User: I want to learn what makes a small binder better against one target, the DisA/LigA helix-hairpin-helix motif domain-containing protein from Bacillaceae. I have a 65-residue starting design.
Target sequence: MKRHYDIAQEELSFYGNEGTSLQNILAVLIGPKSEPSLTGQLASLGINRLSDLSIEELKKFQGIGEIAAKRIVSAFGLANH
Starting binder: MTIREEFEEALERRRERYRRLMAEVENPSPEDEALLAFEGLVSNPATYDALFRLFVEVKRARAAQ

This is the structural model for those sequences.
Amino acid sequence: MKRHYDIAQEELSFYGNEGTSLQNILAVLIGPKSEPSLTGQLASLGINRLSDLSIEELKKFQGIGEIAAKRIVSAFGLANH
Amino acid sequence: MTIREEFEEALERRRERYRRLMAEVENPSPEDEALLAFEGLVSNPATYDALFRLFVEVKRARAAQ
């Protein structure tokens, strides 16, 4: 069975996919141990809400540790500045 | 300028900021720590692609406002 991470990578690389799933982006950023329930919960917040969350706020989500939170904040920070 | 070019300029600005922090700061802020995590994302092809795709989605969301 393929991991959520492996499926997300394949879908992001798939030619002709016009819509990029935020859930899939988050799965790749968080890493190989990410779970669909976690990335789905985060994705449901939407881009604007996610970009406003601090590292400490992100760490409150089950499955988000220090490294994953820093990755998410840095990724949104790149696009916001 | 293309969205790819905007992304590459943003990457270079982040790399310059990182170099300055390494030269000047011993006690980084939380935002500085997020910047330090940045290099791991850029060096991995999978996360590099995810960074670009997120960059596009944020720009698209802002244009819709």
């Amino acid at each position: 069975m393929k991991r959520h991470y492996d499926i997300a990578q394949e879908e992001l690389s798939f030619y002709g996919n016009e819509g990029t799933s935020l859930q899939n982006i988050l799965a790749v950023l968080i890493g190989p141990k990410s779970e669909p329930s976690l990335t789905g919960q985060l994705a449901s917040l939407g881009i604007n809400r996610l970009s406003d969350l601090s590292i400490e706020e992100l760490k409150k989500f089950q499955g988000i540790g220090e490294i994953a939170a820093k990755r998410i904040v840095s990724a949104f920070g790149l696009a916001n500045h | 300028m293309t969205i790819r070019e905007e992304f590459e300029e943003a990457l270079e600005r982040r790399r310059e900021r990182y170099r300055r922090l390494m030269a000047e700061v011993e006690n980084p802020s939380p935002e500085d720590e997020a910047l330090l995590a940045f290099e791991g994302l850029v060096s991995n092809p999978a996360t590099y692609d995810a960074l670009f795709r997120l960059f596009v989605e944020v720009k698209r969301a802002r244009a819709a406002q």
How does the design sit?

Expert: Every structure here is modelled, and every binding effect is a computer's prediction, not a measurement. In the model, three binder helices contact the target. From helix 1, Phe7, Ala10, Leu11 and Arg14 gather around the target's Leu78, and Arg14 also hydrogen-bonds to the backbone of the target's Gly77. On helix 2, Glu33 forms a salt bridge with target Lys70, Phe38 meets Leu78 and Leu41 lies against Arg71. Helix 3 contributes most: Leu51, Leu54, Phe55 and Val58 cover a greasy surface that includes target Leu29, Ile25, Ala75, Phe76 and Ala79, while Arg53 and Arg62 make hydrogen bonds nearer the edges.

User: Take that as the reference. The first step is Phe52Tyr on helix 3, where Phe52 has no steady contact with the target. Good idea or bad idea for binding?

Expert: Neither, really; predicted binding holds steady and the reference stays. Tyr52 finds no steady contact either, so the added hydroxyl probably has little to act on.

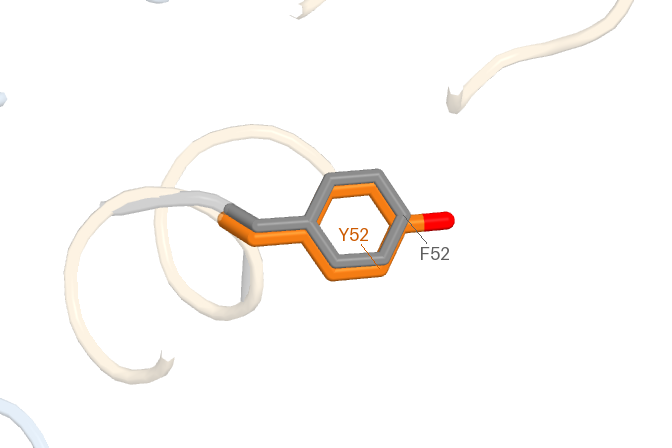
Close-up of Phe52Tyr, old side chain gray and new one orange; no target residue, which would be blue, is close enough to be drawn. Throughout, dashed lines are the polar contacts of just the one model drawn; some don't hold up in repeat predictions, and the text doesn't count them.

User: Next, Ala46Glu, also on helix 3. Ala46 rests on the target's Gln9. Does the replacement sacrifice binding strength?

Expert: No, predicted strength is preserved, without a gain, so Ala46 stays in the reference. Glu46 keeps touching Gln9 and adds a hydrogen bond to it. One more polar contact probably counts for little here.

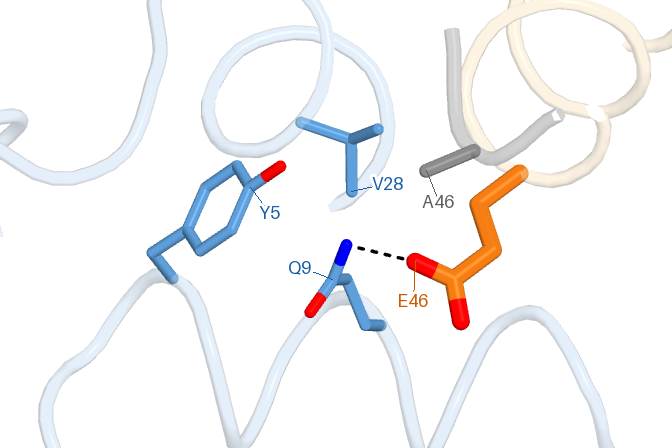
Close-up of Ala46Glu, with the target's Tyr5, Gln9 and Val28.

User: For my report, what is the expected effect of Arg62Gln? Arg62, late in helix 3, hydrogen-bonds to target Asn80.

Expert: Expected to have no effect, so the reference is unchanged. Gln62 is shorter and uncharged but still hydrogen-bonds to Asn80, which suggests that the positive charge isn't essential to this contact.

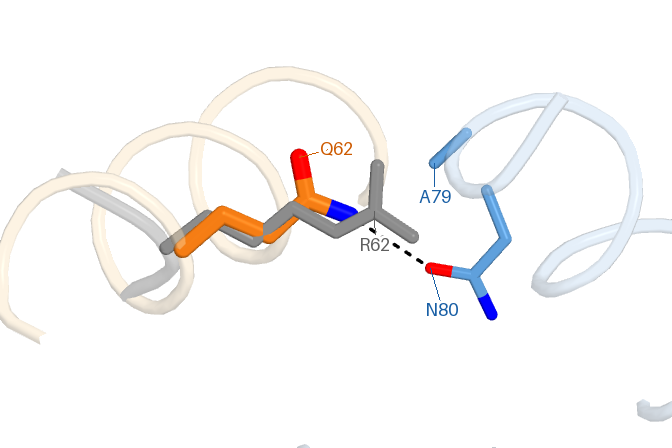
Close-up of Arg62Gln, with the target's Ala79 and Asn80.

User: Does Gln65Asn hurt the binder's binding? Gln65 is in the loop at the chain's end, only grazing target Asn48.

Expert: No, predicted binding is essentially unchanged, and the reference keeps Gln65. Asn65 has the same kind of side chain, one carbon shorter, and its contact with Asn48 is just as loose.

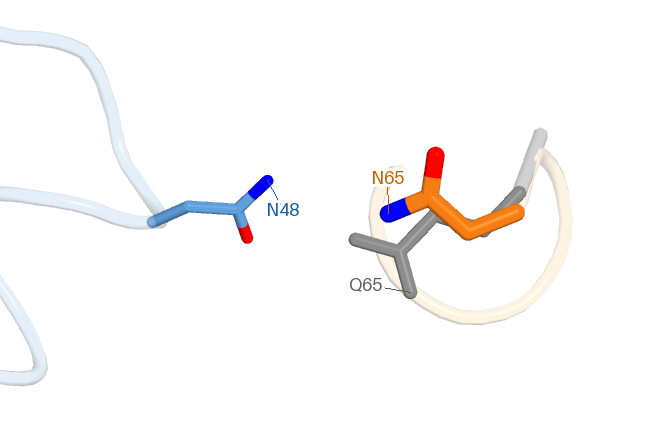
Close-up of Gln65Asn, with the target's Asn48.

User: Now a pair, Ala34Leu + Arg53Ala. On helix 2, Ala34 lies loosely near target Ile55, Lys70, Val73 and Ser74. On helix 3, Arg53 hydrogen-bonds to Thr20 and the backbone of Leu12, and packs against Leu12 and Ile25. Good idea or bad idea?

Expert: Good idea: predicted affinity rises, and the pair becomes the new reference. Leu34 now packs firmly against Ile55, Lys70 and Val73. Ala53 gives up the hydrogen bonds but touches Asn17 and Ile25. The larger greasy side chain at 34 plausibly helps, though this step can't divide the credit.

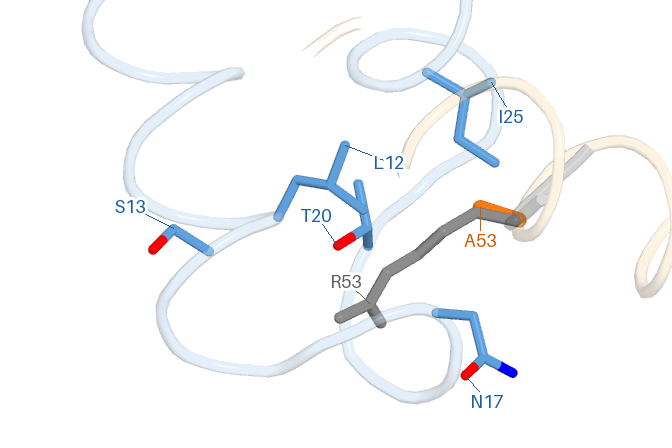
Close-up of Arg53Ala, with the target's Leu12, Ser13, Asn17, Thr20 and Ile25.

User: In this reference Phe52 does reach the target, resting on Asn17. Does Phe52Tyr now sacrifice binding strength?

Expert: No, the prediction is that strength is preserved; the reference stays. Tyr52 makes the same contact with Asn17, probably because both side chains offer a similar aromatic ring.

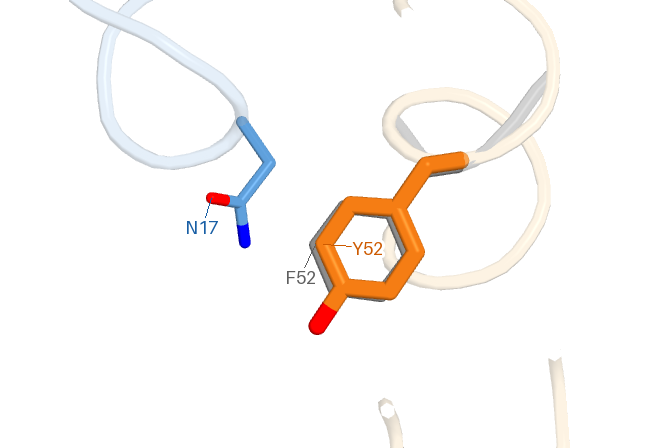
Close-up of Phe52Tyr in the updated reference, with the target's Asn17.

User: What is the expected effect of Glu33Arg on helix 2? Glu33 has that salt bridge with target Lys70.

Expert: Expected to have no effect, so Glu33 stays. Arg33 puts a positive charge near a positive lysine, and the salt bridge gives way to a glancing contact. The steady prediction suggests that this salt bridge contributes little overall.

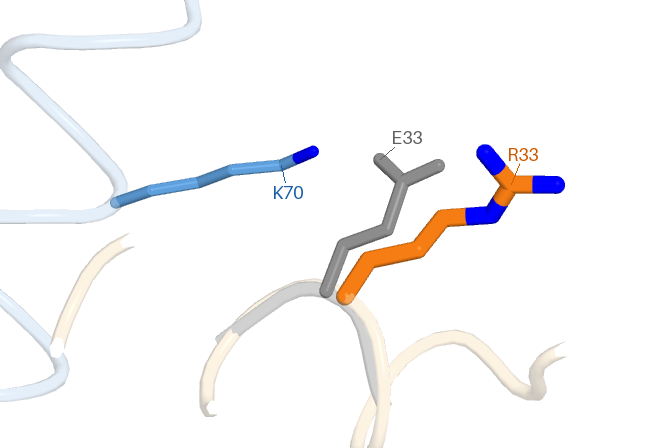
Close-up of Glu33Arg, with the target's Lys70.

User: Does Glu33Arg + Leu51Tyr hurt binding? Glu33 is as before, and Leu51 on helix 3 packs against target Ala75.

Expert: Yes, it is predicted to hurt binding, and the reference stays. Tyr51 touches both Leu29 and Ala75, while Leu34 loses Ile55 and Val73. Since Glu33Arg alone changes little against this same reference, suspicion falls on Tyr51, perhaps because its bulk and hydroxyl suit this greasy spot poorly.

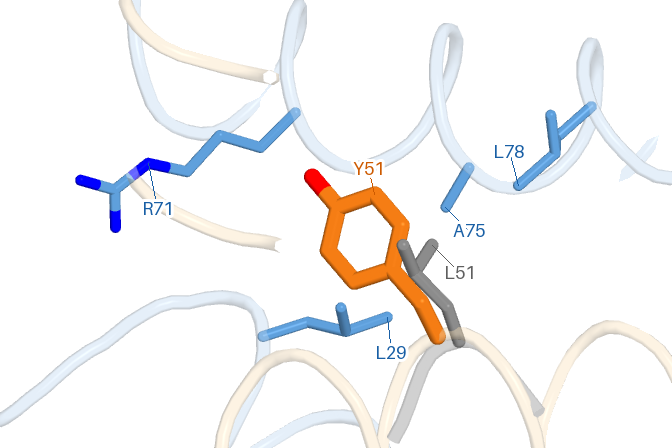
Close-up of Leu51Tyr, with the target's Leu29, Arg71, Ala75 and Leu78.

User: Leu41Val + Phe52Met: good or bad? Leu41, on helix 2, packs against target Leu29 and Arg71; Phe52 rests on Asn17.

Expert: Bad idea; binding is predicted to drop, and the reference stays. Val41 keeps Arg71 but loses Leu29, while Met52 still touches Asn17. The shorter side chain at 41 may reach less of the greasy surface, but the two replacements aren't separated.

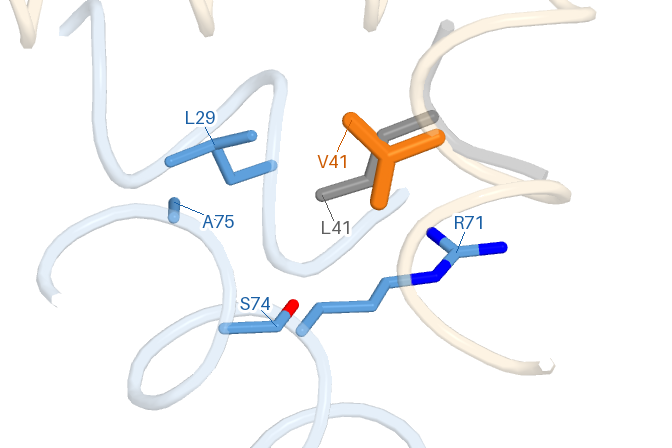
Close-up of Leu41Val, with the target's Leu29, Arg71, Ser74 and Ala75.

User: Does Phe38Leu sacrifice binding strength? Phe38, on helix 2, packs against target Ser74 and Leu78.

Expert: No, predicted strength improves, and Leu38 enters the reference. Its own contacts with Ser74 and Leu78 are looser, yet Leu11 regains Leu78. A smaller side chain that is still greasy may let its neighbours settle better.

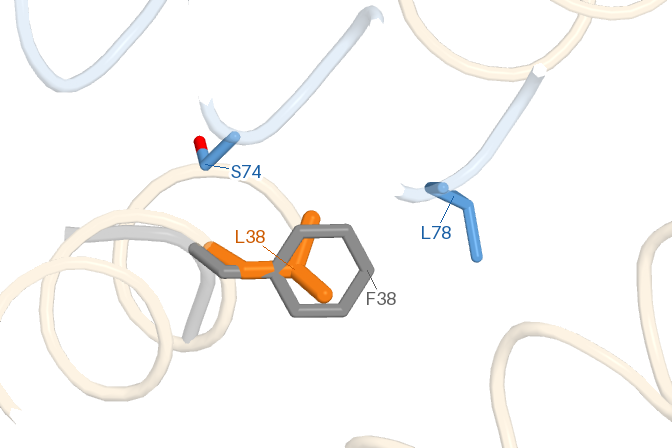
Close-up of Phe38Leu, with the target's Ser74 and Leu78.

User: With Leu38 in place, what is the expected effect of Phe52Tyr? Phe52 still rests on Asn17.

Expert: Expected to have no effect, and Phe52 stays. Tyr52 again keeps the Asn17 contact, so the hydroxyl seems to be tolerated without being useful.

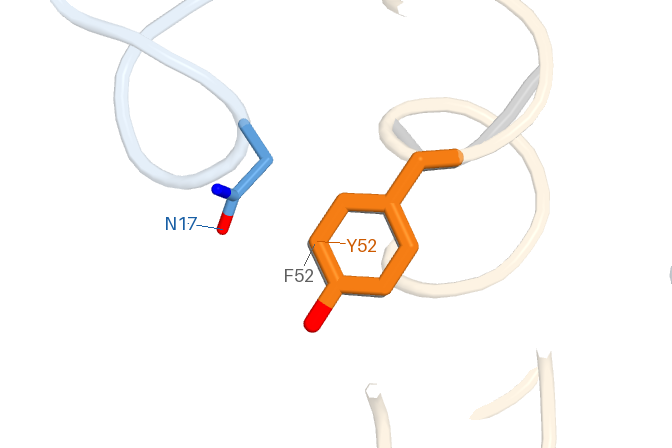
Close-up of Phe52Tyr in the reference carrying Leu38, with the target's Asn17.

User: Does Leu11Val + Arg62Ile hurt binding? Leu11, on helix 1, packs against target Leu78, and Arg62 now hydrogen-bonds to Asn48, Ser51 and Asn80.

Expert: No, it is predicted to help, and both replacements join the reference. That is surprising from the contacts alone: Val11 touches Leu78 only lightly, and Ile62 loses all three hydrogen bonds. Ala10 and Leu38 do pack against Leu78 now, which may compensate, but neither replacement can be credited separately.

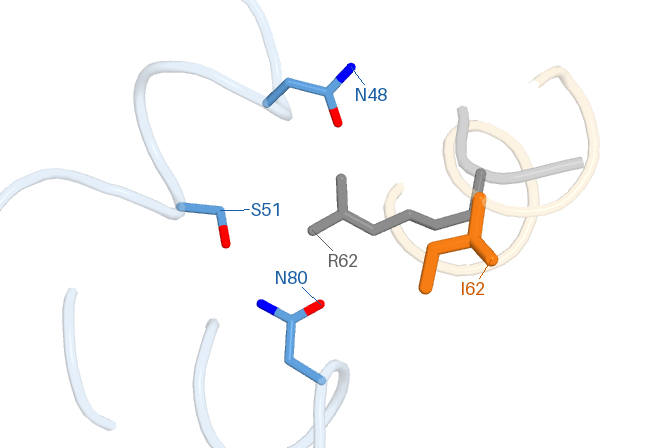
Close-up of Arg62Ile, with the target's Asn48, Ser51 and Asn80.

User: Leu34Ala + Leu38Asp, both on helix 2: good or bad? Leu34 packs against target Lys70, Val73 and Ser74, and Leu38 against Ser74 and Leu78.

Expert: Bad idea; binding is predicted to drop sharply, and the reference stays. Ala34 is left with loose contacts. Asp38 hydrogen-bonds to Ser74 but loses Leu78. Trimming one greasy side chain and placing a charge on the other site probably both cost, in shares this step can't settle.

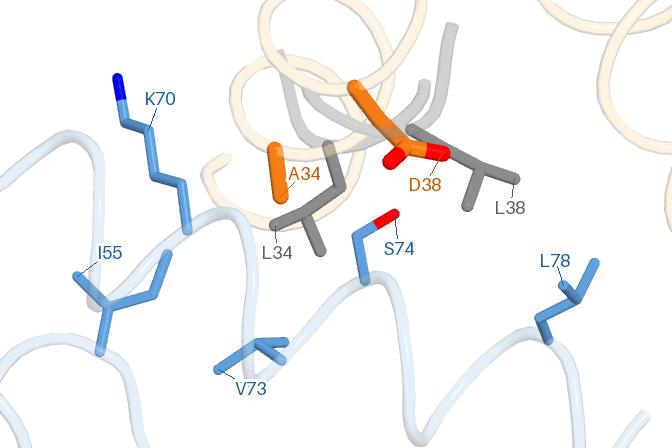
Close-up of Leu34Ala + Leu38Asp, with the target's Ile55, Lys70, Val73, Ser74 and Leu78.

User: Does Leu34Trp sacrifice binding strength? Leu34's contacts are the ones just described.

Expert: No, strength is predicted to be preserved, and Leu34 stays. Trp34 packs against Val73, Ser74 and Gly77, but the Glu33 salt bridge with Lys70 disappears and Arg14 leaves Leu78. The larger ring seems to trade contacts, not add to them.

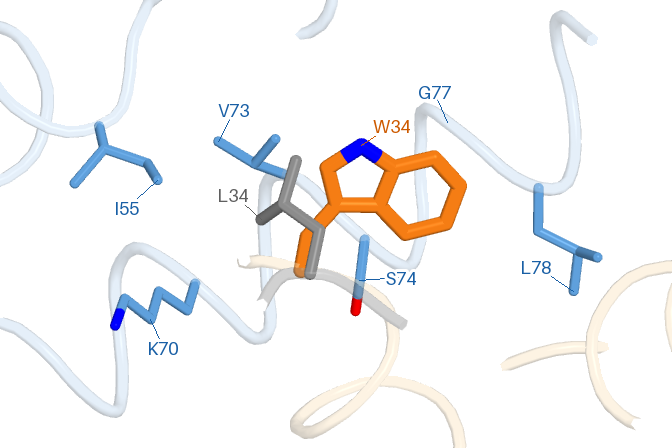
Close-up of Leu34Trp, with the target's Ile55, Lys70, Val73, Ser74, Gly77 and Leu78.

User: What is the expected effect of Leu38Glu + Leu41Ala? Leu38 packs against target Ser74 and Leu78, Leu41 against Leu29 and Arg71.

Expert: Expected to diminish binding, so the reference stays. Glu38 keeps both contacts and adds a hydrogen bond to Ser74, while Ala41 barely reaches Arg71 and loses Leu29. A charge beside greasy Leu78 and a shortened side chain at 41 are both plausible causes.

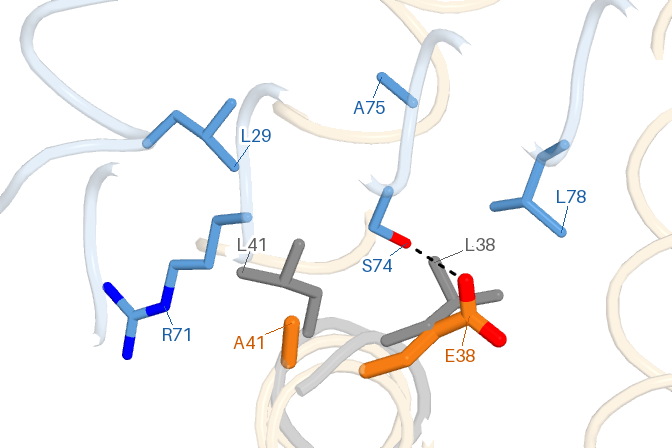
Close-up of Leu38Glu + Leu41Ala, with the target's Leu29, Arg71, Ser74, Ala75 and Leu78.

User: Does Phe52Tyr + Ala53Arg hurt binding? Phe52 rests on target Asn17, and Ala53 on Asn17 and Ile25.

Expert: No, predicted binding is essentially unchanged, and the reference stays. Arg53 recovers its hydrogen bond to the Leu12 backbone and packs against Leu12, Thr20 and Ile25, but Tyr52 loses Asn17 and Asp49 loses Leu12. The gains and losses may roughly cancel.

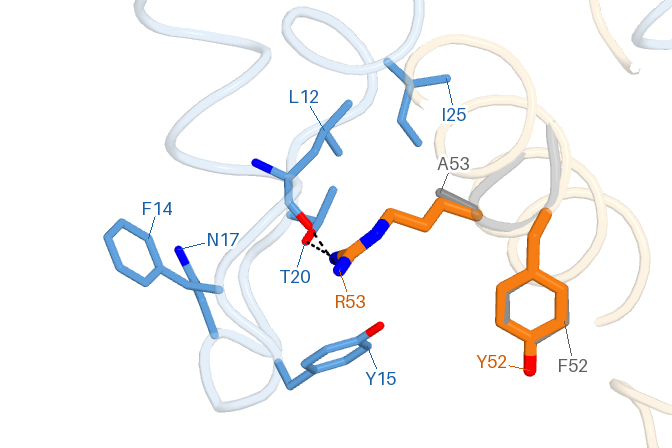
Close-up of Phe52Tyr + Ala53Arg, with the target's Leu12, Phe14, Tyr15, Asn17, Thr20 and Ile25.

User: Ala37Gly + Leu51Met: good or bad? Ala37, on helix 2, touches target Lys70; Leu51 packs against Leu29, Ala75 and Leu78.

Expert: Bad idea; binding is predicted to drop, and the reference stays. Met51 keeps all three contacts, but Gly37 loses Lys70, and Leu41 loses Leu29. Glycine tends to loosen helices, which may matter here, though the pair isn't separated.

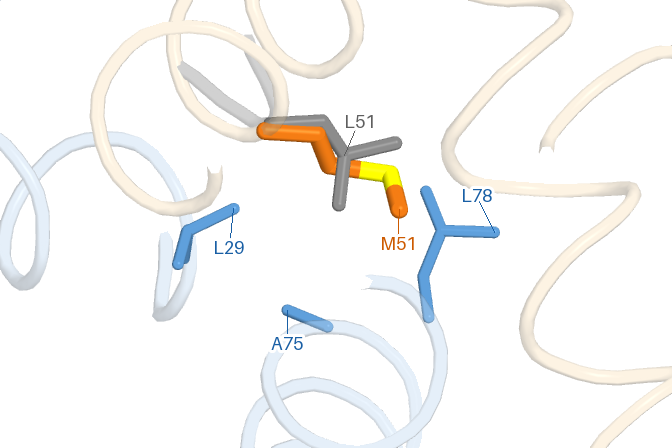
Close-up of Leu51Met, with the target's Leu29, Ala75 and Leu78.

User: Does Leu35Ile sacrifice binding strength? Leu35 is on helix 2, with no steady contact with the target.

Expert: No, strength is predicted to improve, and Ile35 joins the reference. It has no steady target contact either, so the contacts don't explain the gain. An effect within the binder itself is possible but not shown.

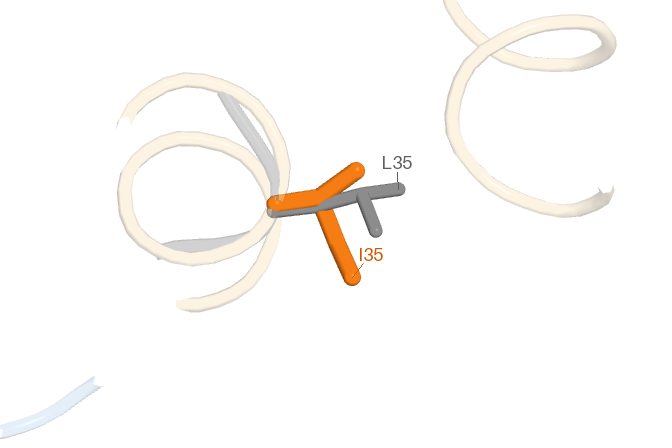
Close-up of Leu35Ile; no target residue is close enough to be drawn.

User: Which design is best overall, and what does this target want from a binder?

Expert: The best is the current reference, predicted to be far better than the start. It carries Leu11Val, Ala34Leu, Leu35Ile, Phe38Leu, Arg53Ala and Arg62Ile.
Final binder: MTIREEFEEAVERRRERYRRLMAEVENPSPEDELILALEGLVSNPATYDALFALFVEVKRAIAAQ

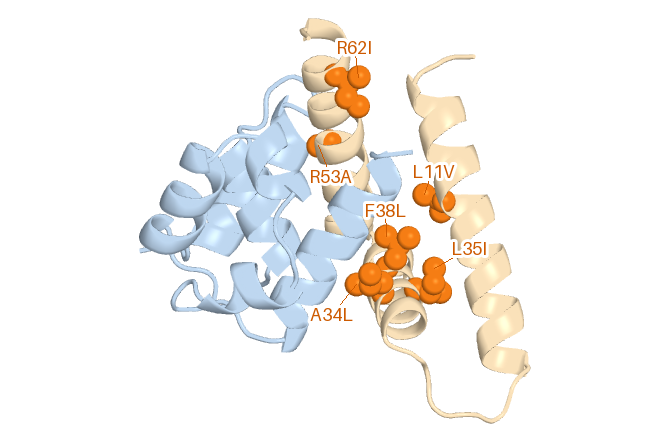
The whole final complex, target pale blue and binder pale orange, with the side chains that differ from the start as orange spheres.

The predictions favor a greasy core from all three helices. Around target Leu78, that means Phe7, Ala10, Val11, Leu38 and Phe55; Leu51, Leu54 and Val58 extend it over Leu29, Ile25, Ala75, Phe76 and Ala79.

On helix 2, position 34 suits a sizeable greasy side chain: Leu arrives with a gain, and Trp does about as well. Position 38 favors Leu over Phe, and both acids tried there come with losses, though always alongside another replacement. Keep Leu41, since Val and Ala both appear in weaker pairs. Keep Leu51 too: the case against Tyr is fairly direct, while Met is tested only together with Gly37.

Polar contacts at the edges look more negotiable. Losing the Glu33 salt bridge, adding a hydrogen bond at 46 or swapping Gln65 for Asn changes little. Position 53 accepts Ala or Arg, the latter judged alongside Tyr52, and position 52 takes Phe or Tyr equally well. Position 62 tolerates Gln, and Ile belongs to a winning pair. So avoid putting charge into the greasy centre or trimming its side chains, and don't expect an extra hydrogen bond to make up for lost packing.